A phenylalanine near the C-terminus of this target, a WYL domain-containing protein from Escherichia coli, lay within reach of both the first and the last helix of a 75-residue minibinder. Around it stretched a mostly helical site, rich in hydrophobic side chains and dotted with charges.

Target sequence: GIARILPLRNGRLITCLTDNQEPSPCLIWLPAPNITATFPECFSQLILAIRQCIHISLMTERWYPSLEPCRLIYYSGSWYLIALQKGKLQVFPLADIKSVSLTSERFERRGHIHSLVAEERFISALPHFPFIHKLINTFNL

Starting binder: SEEDEIKFIYLLFEIVKYFIKNPDLSVEERKEVLEEKLEEFKKEVSSPRLIKKAERFFEKLISHTEEFKKLIKEQ

Computed backbone of the complex, before any changes:
């Protein structure tokens, strides 16, 4: 079914409830996405993988053979996939994703990580993640 | 640990966000901000390895100021 959007008391962060259990696979930071926008095909695959705790393979400008998908976050006009690569946090704008495949490998959900990536100071940094990647590469971190 | 690695990435987020908002800081102003952020990080993280990693990152940022400024400008 279609995810329901429920406003939080402070009005900025809305979760998408797709079942009766937490945590939600996606978060929307208001203002909401344009209702006429189409979601890419990978959106449904990502939701399924997050809900069922299945590792994904991801193609962007490079190949990621195994990622633990955590959440999809909408912020300031863009969707972002938050995932872990062997415990290291990765952020992917959905616009950069060329393809997604589900693997046969499952993982155990990390509740602490889900809470961390829902914080305002993390979400507000999402548009700057490509620059963070440049810093890591430039300075061999 | 995975939690400690995420705290280090979070430190990088804070630094990047601050310097993008303040692109014209002097070298001394940048050093002061980095020292402040490092002291805050040390209070939240007890891992000597991660603290050394943060110290090396800050030293590299200061010593490679022109590269850092170039990266900021490209944003």
């Amino acid at each position: 079914g279609i995810a329901r959007i429920l406003p939080l008391r402070n009005g900025r962060l809305i979760t998408c409830l797709t079942d009766n259990q937490e945590p939600s696979p996606c978060l929307i930071w208001l203002p909401a996405p344009n209702i006429t926008a189409t979601f890419p095909e990978c959106f449904s695959q990502l939701i399924l993988a997050i809900r069922q705790c299945i590792h994904i393979s991801l193609m962007t400008e490079r190949w990621y053979p195994s990622l633990e998908p955590c959440r999809l976050i909408y912020y300031s006009g863009s969707w972002y996939l938050i995932a872990l690569q062997k415990g290291k946090l990765q952020v992917f704008p959905l616009a950069d994703i060329k393809s997604v495949s589900l693997t046969s490998e499952r993982f155990e959900r990390r509740g602490h990580i889900h809470s961390l990536v829902a914080e305002e100071r993390f979400i507000s940094a999402l548009p700057h993640f490509p620059f963070i990647h440049k810093l890591i590469n430039t300075f061999n971190l | 640990s995975e939690e400690d690695e995420i705290k280090f990435i979070y430190l990088l987020f804070e630094i990047v966000k601050y310097f993008i908002k303040n692109p014209d800081l002097s070298v001394e102003e940048r050093k002061e901000v980095l020292e402040e952020k490092l002291e805050e990080f040390k209070k939240e993280v007890s891992s000597p390895r991660l603290i050394k990693k943060a110290e090396r990152f800050f030293e590299k940022l200061i010593s490679h100021t022109e590269e850092f400024k170039k990266l900021i400008k490209e944003q």

That phenylalanine was Phe131. Here, residues numbered up to 75 belong to the binder, and higher numbers to the target. However plausible they look, all structures and binding effects below were computed, not measured.

## Design 1: E67D/L71N

In the binder's fourth helix, Leu71 rested against the target's Phe131, Lys134 and Thr138, while Glu67 grazed Thr138 and Phe139. The swaps were predicted to impair binding, so the start remained the incumbent. The variant could not be placed reliably, though polar asparagine may be a poor substitute for leucine beside an aromatic ring.

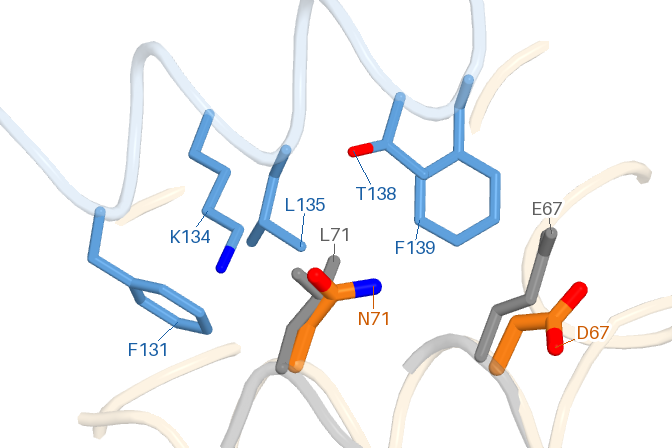
L71N and E67D near Phe131, Thr138 and Phe139, with old side chains gray, new ones orange and target residues blue. Each close-up shows one of several predicted models, with close polar atoms joined by dashes; some don't hold up in repeat predictions, and the text doesn't count them.

## Design 2: E2D/Y10F

In the first helix, Glu2 touched Gly87 and formed a salt bridge with Arg110, and Tyr10 leaned on Arg121 and Phe122. Predicted binding was essentially unchanged, and neither swap was kept. Asp2 preserved the bridge and Phe10 the ring contacts, adding Leu116, so similar chemistry apparently did similar work.

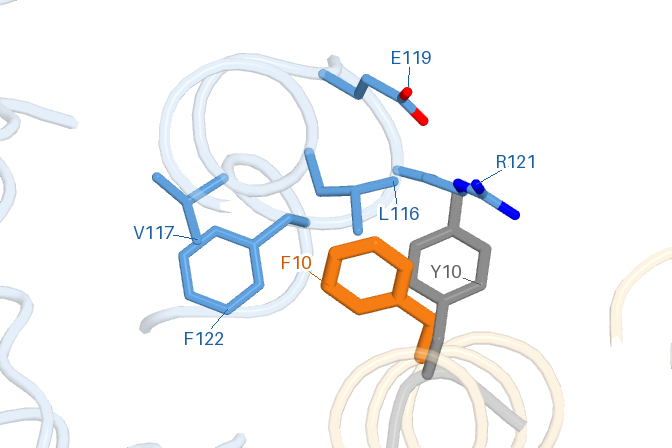
Y10F beside the target's Leu116, Arg121 and Phe122.

## Design 3: I9L/K60L

Ile9 brushed Phe129 and Ile136, while Lys60, in the third helix, lay against Phe139 and hydrogen-bonded to its backbone. The pair was predicted to be tolerated, but was not retained. Leu9 settled against Phe129 and Leu60 kept the packing without the bond. A new bond from binder Arg56 to the Asn140 backbone may have compensated.

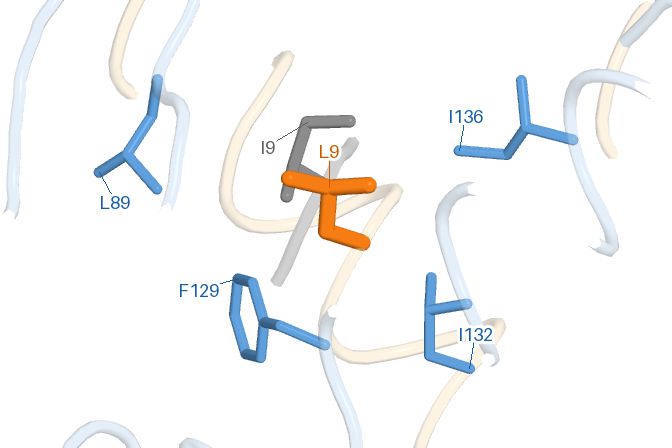
I9L near the target's Phe129 and Ile136.

## Design 4: F13Y/H64N

Phe13, in the first helix, sat among Phe122, Ala125, Phe129 and Ile132, and the loop residue His64 met Phe139. The predicted effect was neutral, and the incumbent stayed. Asn64 still met Phe139. Tyr13 exchanged its phenylalanine neighbors for His128 and a hydrogen bond to the Ser124 backbone, perhaps an even trade.

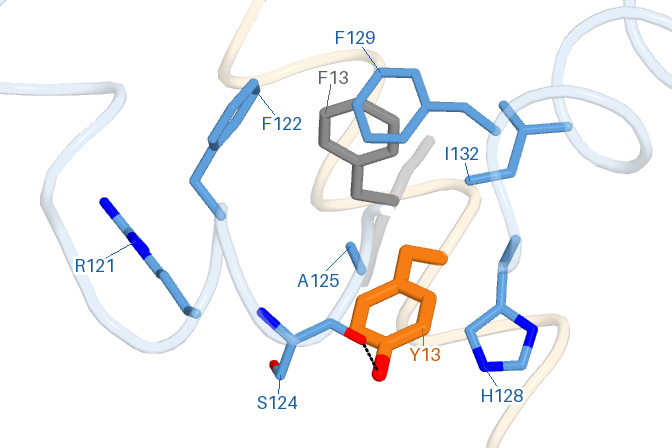
F13Y with the target's Ser124, Ala125 and His128.

## Design 5: I6K/I72V

Ile6 in the first helix contacted Ile113 and Leu116, and Ile72 in the fourth contacted Phe131. This design was predicted to bind better and became the incumbent. Val72 held on to Phe131. Lys6 kept Leu116 and formed a salt bridge with Glu119, which also gained a hydrogen bond from Tyr10. Lysine's greasy stem and charged tip plausibly suited this spot, although neither swap was tested alone.

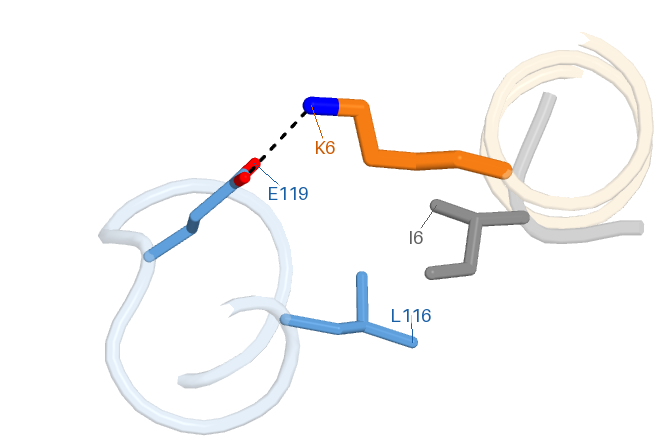
I6K by the target's Leu116 and Glu119, with the old binder laid onto the new pose.

## Design 6: I9F/L71V

Ile9 now only skimmed Leu116, while Leu71 still bridged Phe131, Lys134 and Thr138. Predicted binding was sharply reduced, and both swaps were dropped. Phe9 reached Leu89, and Val71 lost Thr138. Either added bulk at 9 or the shorter, less helix-friendly valine could have been responsible.

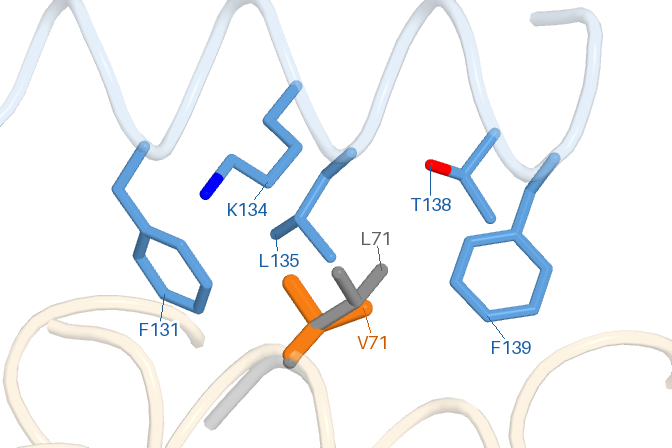
L71V facing the target's Phe131, Lys134 and Thr138.

## Design 7: Y10F/V16E

Tyr10 was bonded to Glu119 and touched Arg121. Farther along the helix, Val16 nestled among His128, Phe131 and Ile132. The swaps were predicted to be very damaging and were discarded. Phe10 lacked the hydroxyl for Glu119, and Glu16 bonded to His128 but lost Ile132. A charge in hydrophobic surroundings was a likely cost, though Y10F may have mattered more now that it removed a hydrogen bond.

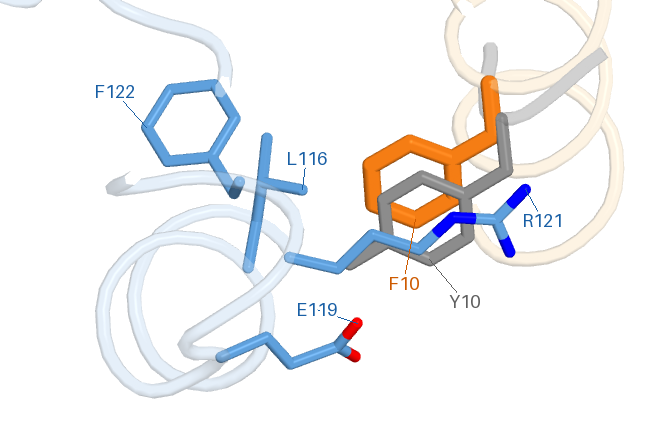
Y10F near the target's Glu119, Arg121 and Phe122.

## Design 8: L71H/Q75S

Leu71 and the terminal Gln75 both touched Phe131, with the leucine also reaching Lys134 and Thr138. The predicted effect was strongly negative, leaving the incumbent in place. No dependable pose emerged to explain it, but the result fitted a preference for leucine at 71.

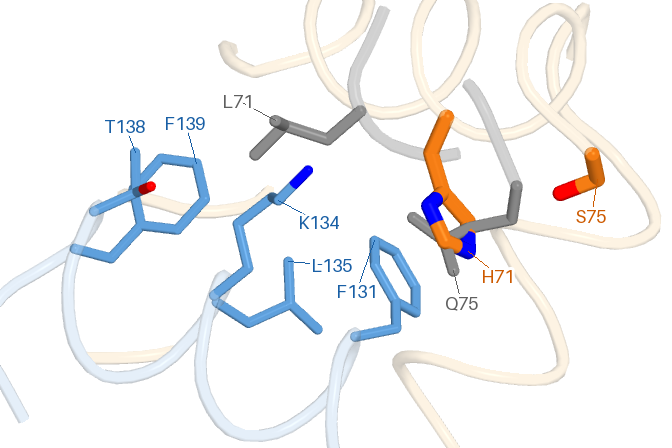
L71H and Q75S near the target's Phe131 and Lys134, with the variant laid onto the earlier design's pose.

## Design 9: Y10R/E67M

Tyr10 engaged Glu119 and Arg121, and Glu67 rested on Thr138. The variant was predicted to bind far worse and was set aside. Met67 shifted to Phe139. Arg10 made a salt bridge with Glu119 but came close to the positive Arg121, so repulsion may have outweighed the new attraction.

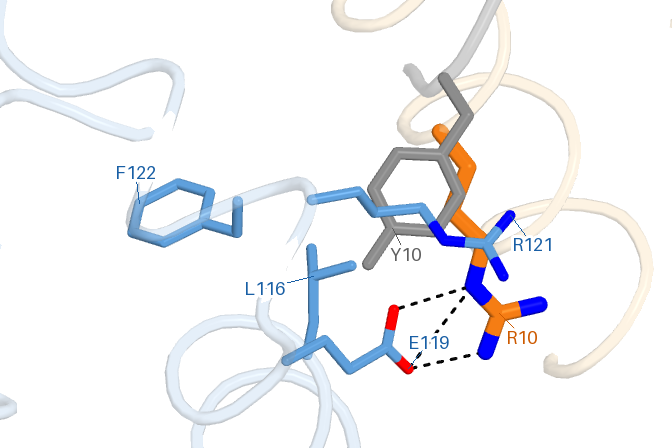
Y10R alongside the target's Glu119 and Arg121.

## Design 10: F68I/L71S

In the fourth helix, Phe68 pressed on Leu135, a turn from Leu71 and its partners Phe131, Lys134 and Thr138. Predicted binding was reduced, and the incumbent held. Ile68 kept Leu135, while Ser71 touched Phe131 and hydrogen-bonded to Lys134 but lost Thr138. That bond probably could not repay the lost hydrophobic bulk.

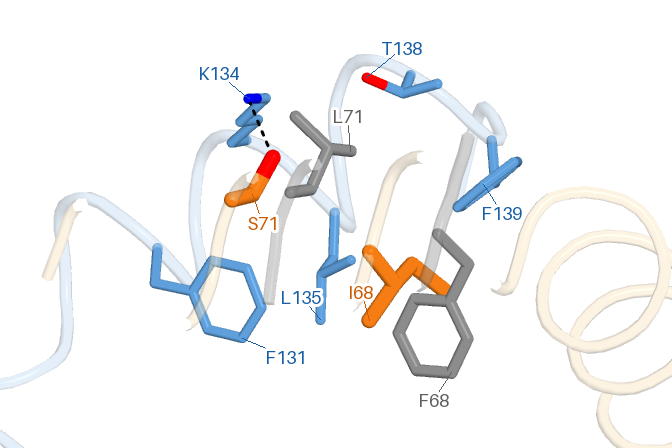
L71S and F68I opposite the target's Phe131, Lys134 and Leu135.

## Design 11: E2R/F13T

Glu2 was hydrogen-bonded to His112, and Phe13 spread across Arg121, Phe122, Ala125, Phe129 and Ile132. Together the swaps were predicted to be advantageous, and both were carried forward. Arg2 kept the His112 bond despite nearing the like-charged Arg110, and Thr13 touched only Ala125. These contacts hardly explained the gain, although new packing by binder Ile9, Leu12 and Lys17 hinted that the helix had resettled.

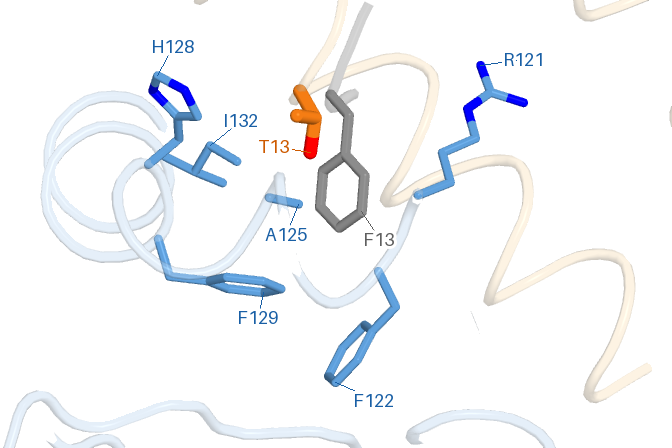
F13T among the target's Phe122, Ala125, Phe129 and Ile132.

## Design 12: T13I

Thr13 had Ala125 as its sole partner. With this single swap, predicted binding was greatly improved, giving a new incumbent. Ile13 reached Phe129 as well as Ala125, while Tyr10 gained Leu116 and Val16 regained Ile132. Isoleucine branches like threonine but has an ethyl group in place of the hydroxyl, which likely suited this nonpolar patch.

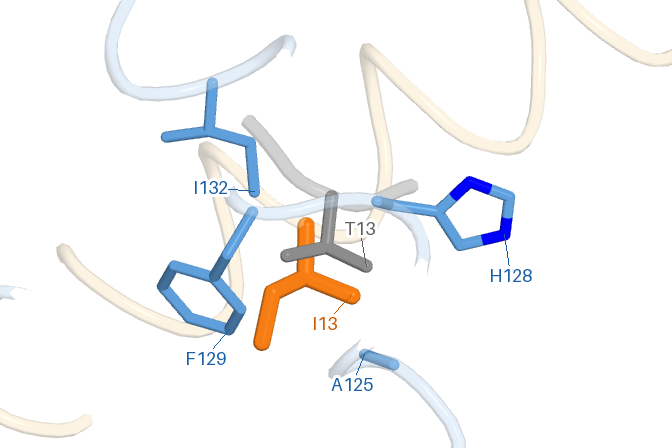
T13I next to the target's Ala125 and Phe129.

## Design 13: R2L

Arg2 lay against His112. Leucine there was predicted to impair binding and was not adopted. Leu2 touched Leu84 and Leu116 as well as His112, but Tyr10 lost its Glu119 bond and Ile13 lost Ala125. Extra packing at the helix tip may have drawn more valuable residues out of position.

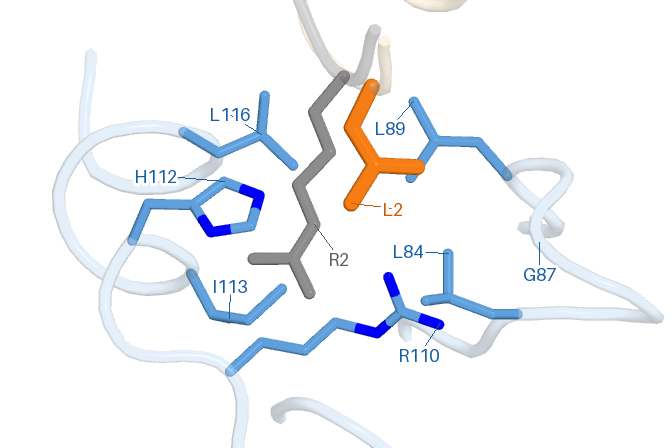
R2L near the target's Leu84, His112 and Leu116, with the old binder laid onto the new pose.

## Design 14: Y10D/F68Y

Tyr10 fitted against Leu116, Arg121 and Phe122, bonding to Glu119 and the Phe122 backbone, while Phe68 contacted Leu135. The predicted effect was large and negative, so neither swap survived. Tyr68 kept Leu135 and added Phe131. Asp10 seemed the likelier cause, since it gave up the tyrosine's contacts and put a negative charge beside Glu119.

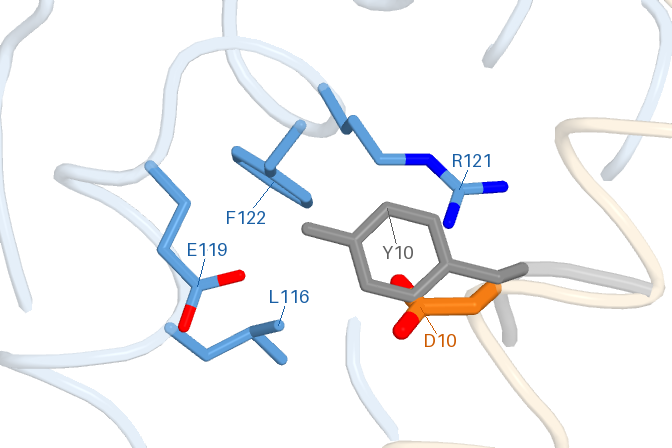
Y10D with the target's Leu116, Glu119, Arg121 and Phe122.

## Design 15: I13F

Ile13 sat against Ala125 and Phe129. With the original phenylalanine restored, the design was predicted to bind worse, so isoleucine stayed. The ring added Phe122 and Ile132, but Tyr10 lost its backbone bond, Leu12 lost Ile132, and Glu14 lost its salt bridge with Arg121. The larger residue apparently gained at its neighbors' expense.

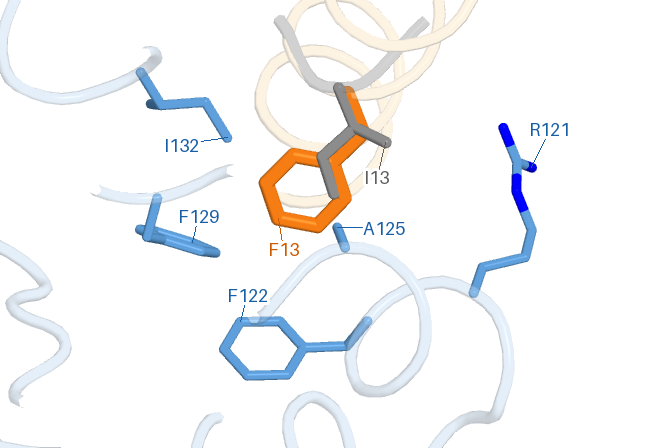
I13F amid the target's Phe122, Ala125, Phe129 and Ile132.

## Design 16: F8Y

Phe8, in the first helix, touched the target's terminal Leu141. The swap was predicted to be tolerated, and the incumbent was kept. Tyr8 made no lasting target contact, suggesting that this interaction contributed little.

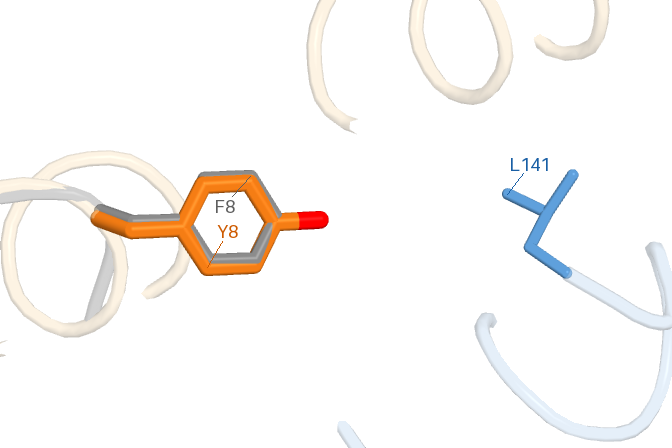
F8Y beside the target's Leu141.

## What the predictions favored

The best overall was design 12, carrying E2R/I6K/F13I/I72V. Its interface was modelled with confidence, and it was predicted to bind far better than the start.

Final binder: SREDEKKFIYLLIEIVKYFIKNPDLSVEERKEVLEEKLEEFKKEVSSPRLIKKAERFFEKLISHTEEFKKLVKEQ

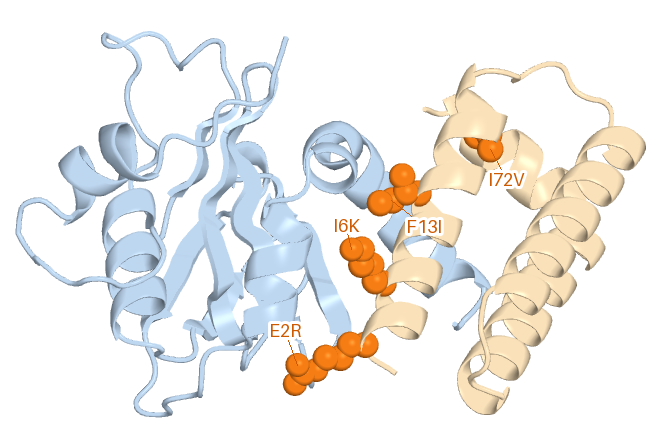
The final complex, with the target pale blue, the binder pale orange and side chains that differ from the start as orange spheres.

Along the binder's first helix, the clearest preference was a medium-sized hydrophobic residue at 13, facing Ala125 and Phe129, where isoleucine beat both threonine and phenylalanine in single swaps. Arginine likewise beat leucine at 2. Paired swaps pointed, less firmly, to lysine at 6 and tyrosine at 10 for the target's Leu116 and Glu119, and to nonpolar valine at 16.

In the fourth helix, the predictions favored leucine at 71 against Phe131: every design that replaced it fared worse, though each carried a second swap. Hydrophobic Phe57, Leu61 and Phe68 covered the target's nearby Leu135 and Phe139.

The predictions argued against charges at 10 or 16, smaller or polar residues at 71, and side chains that won contacts of their own while disturbing those of Tyr10.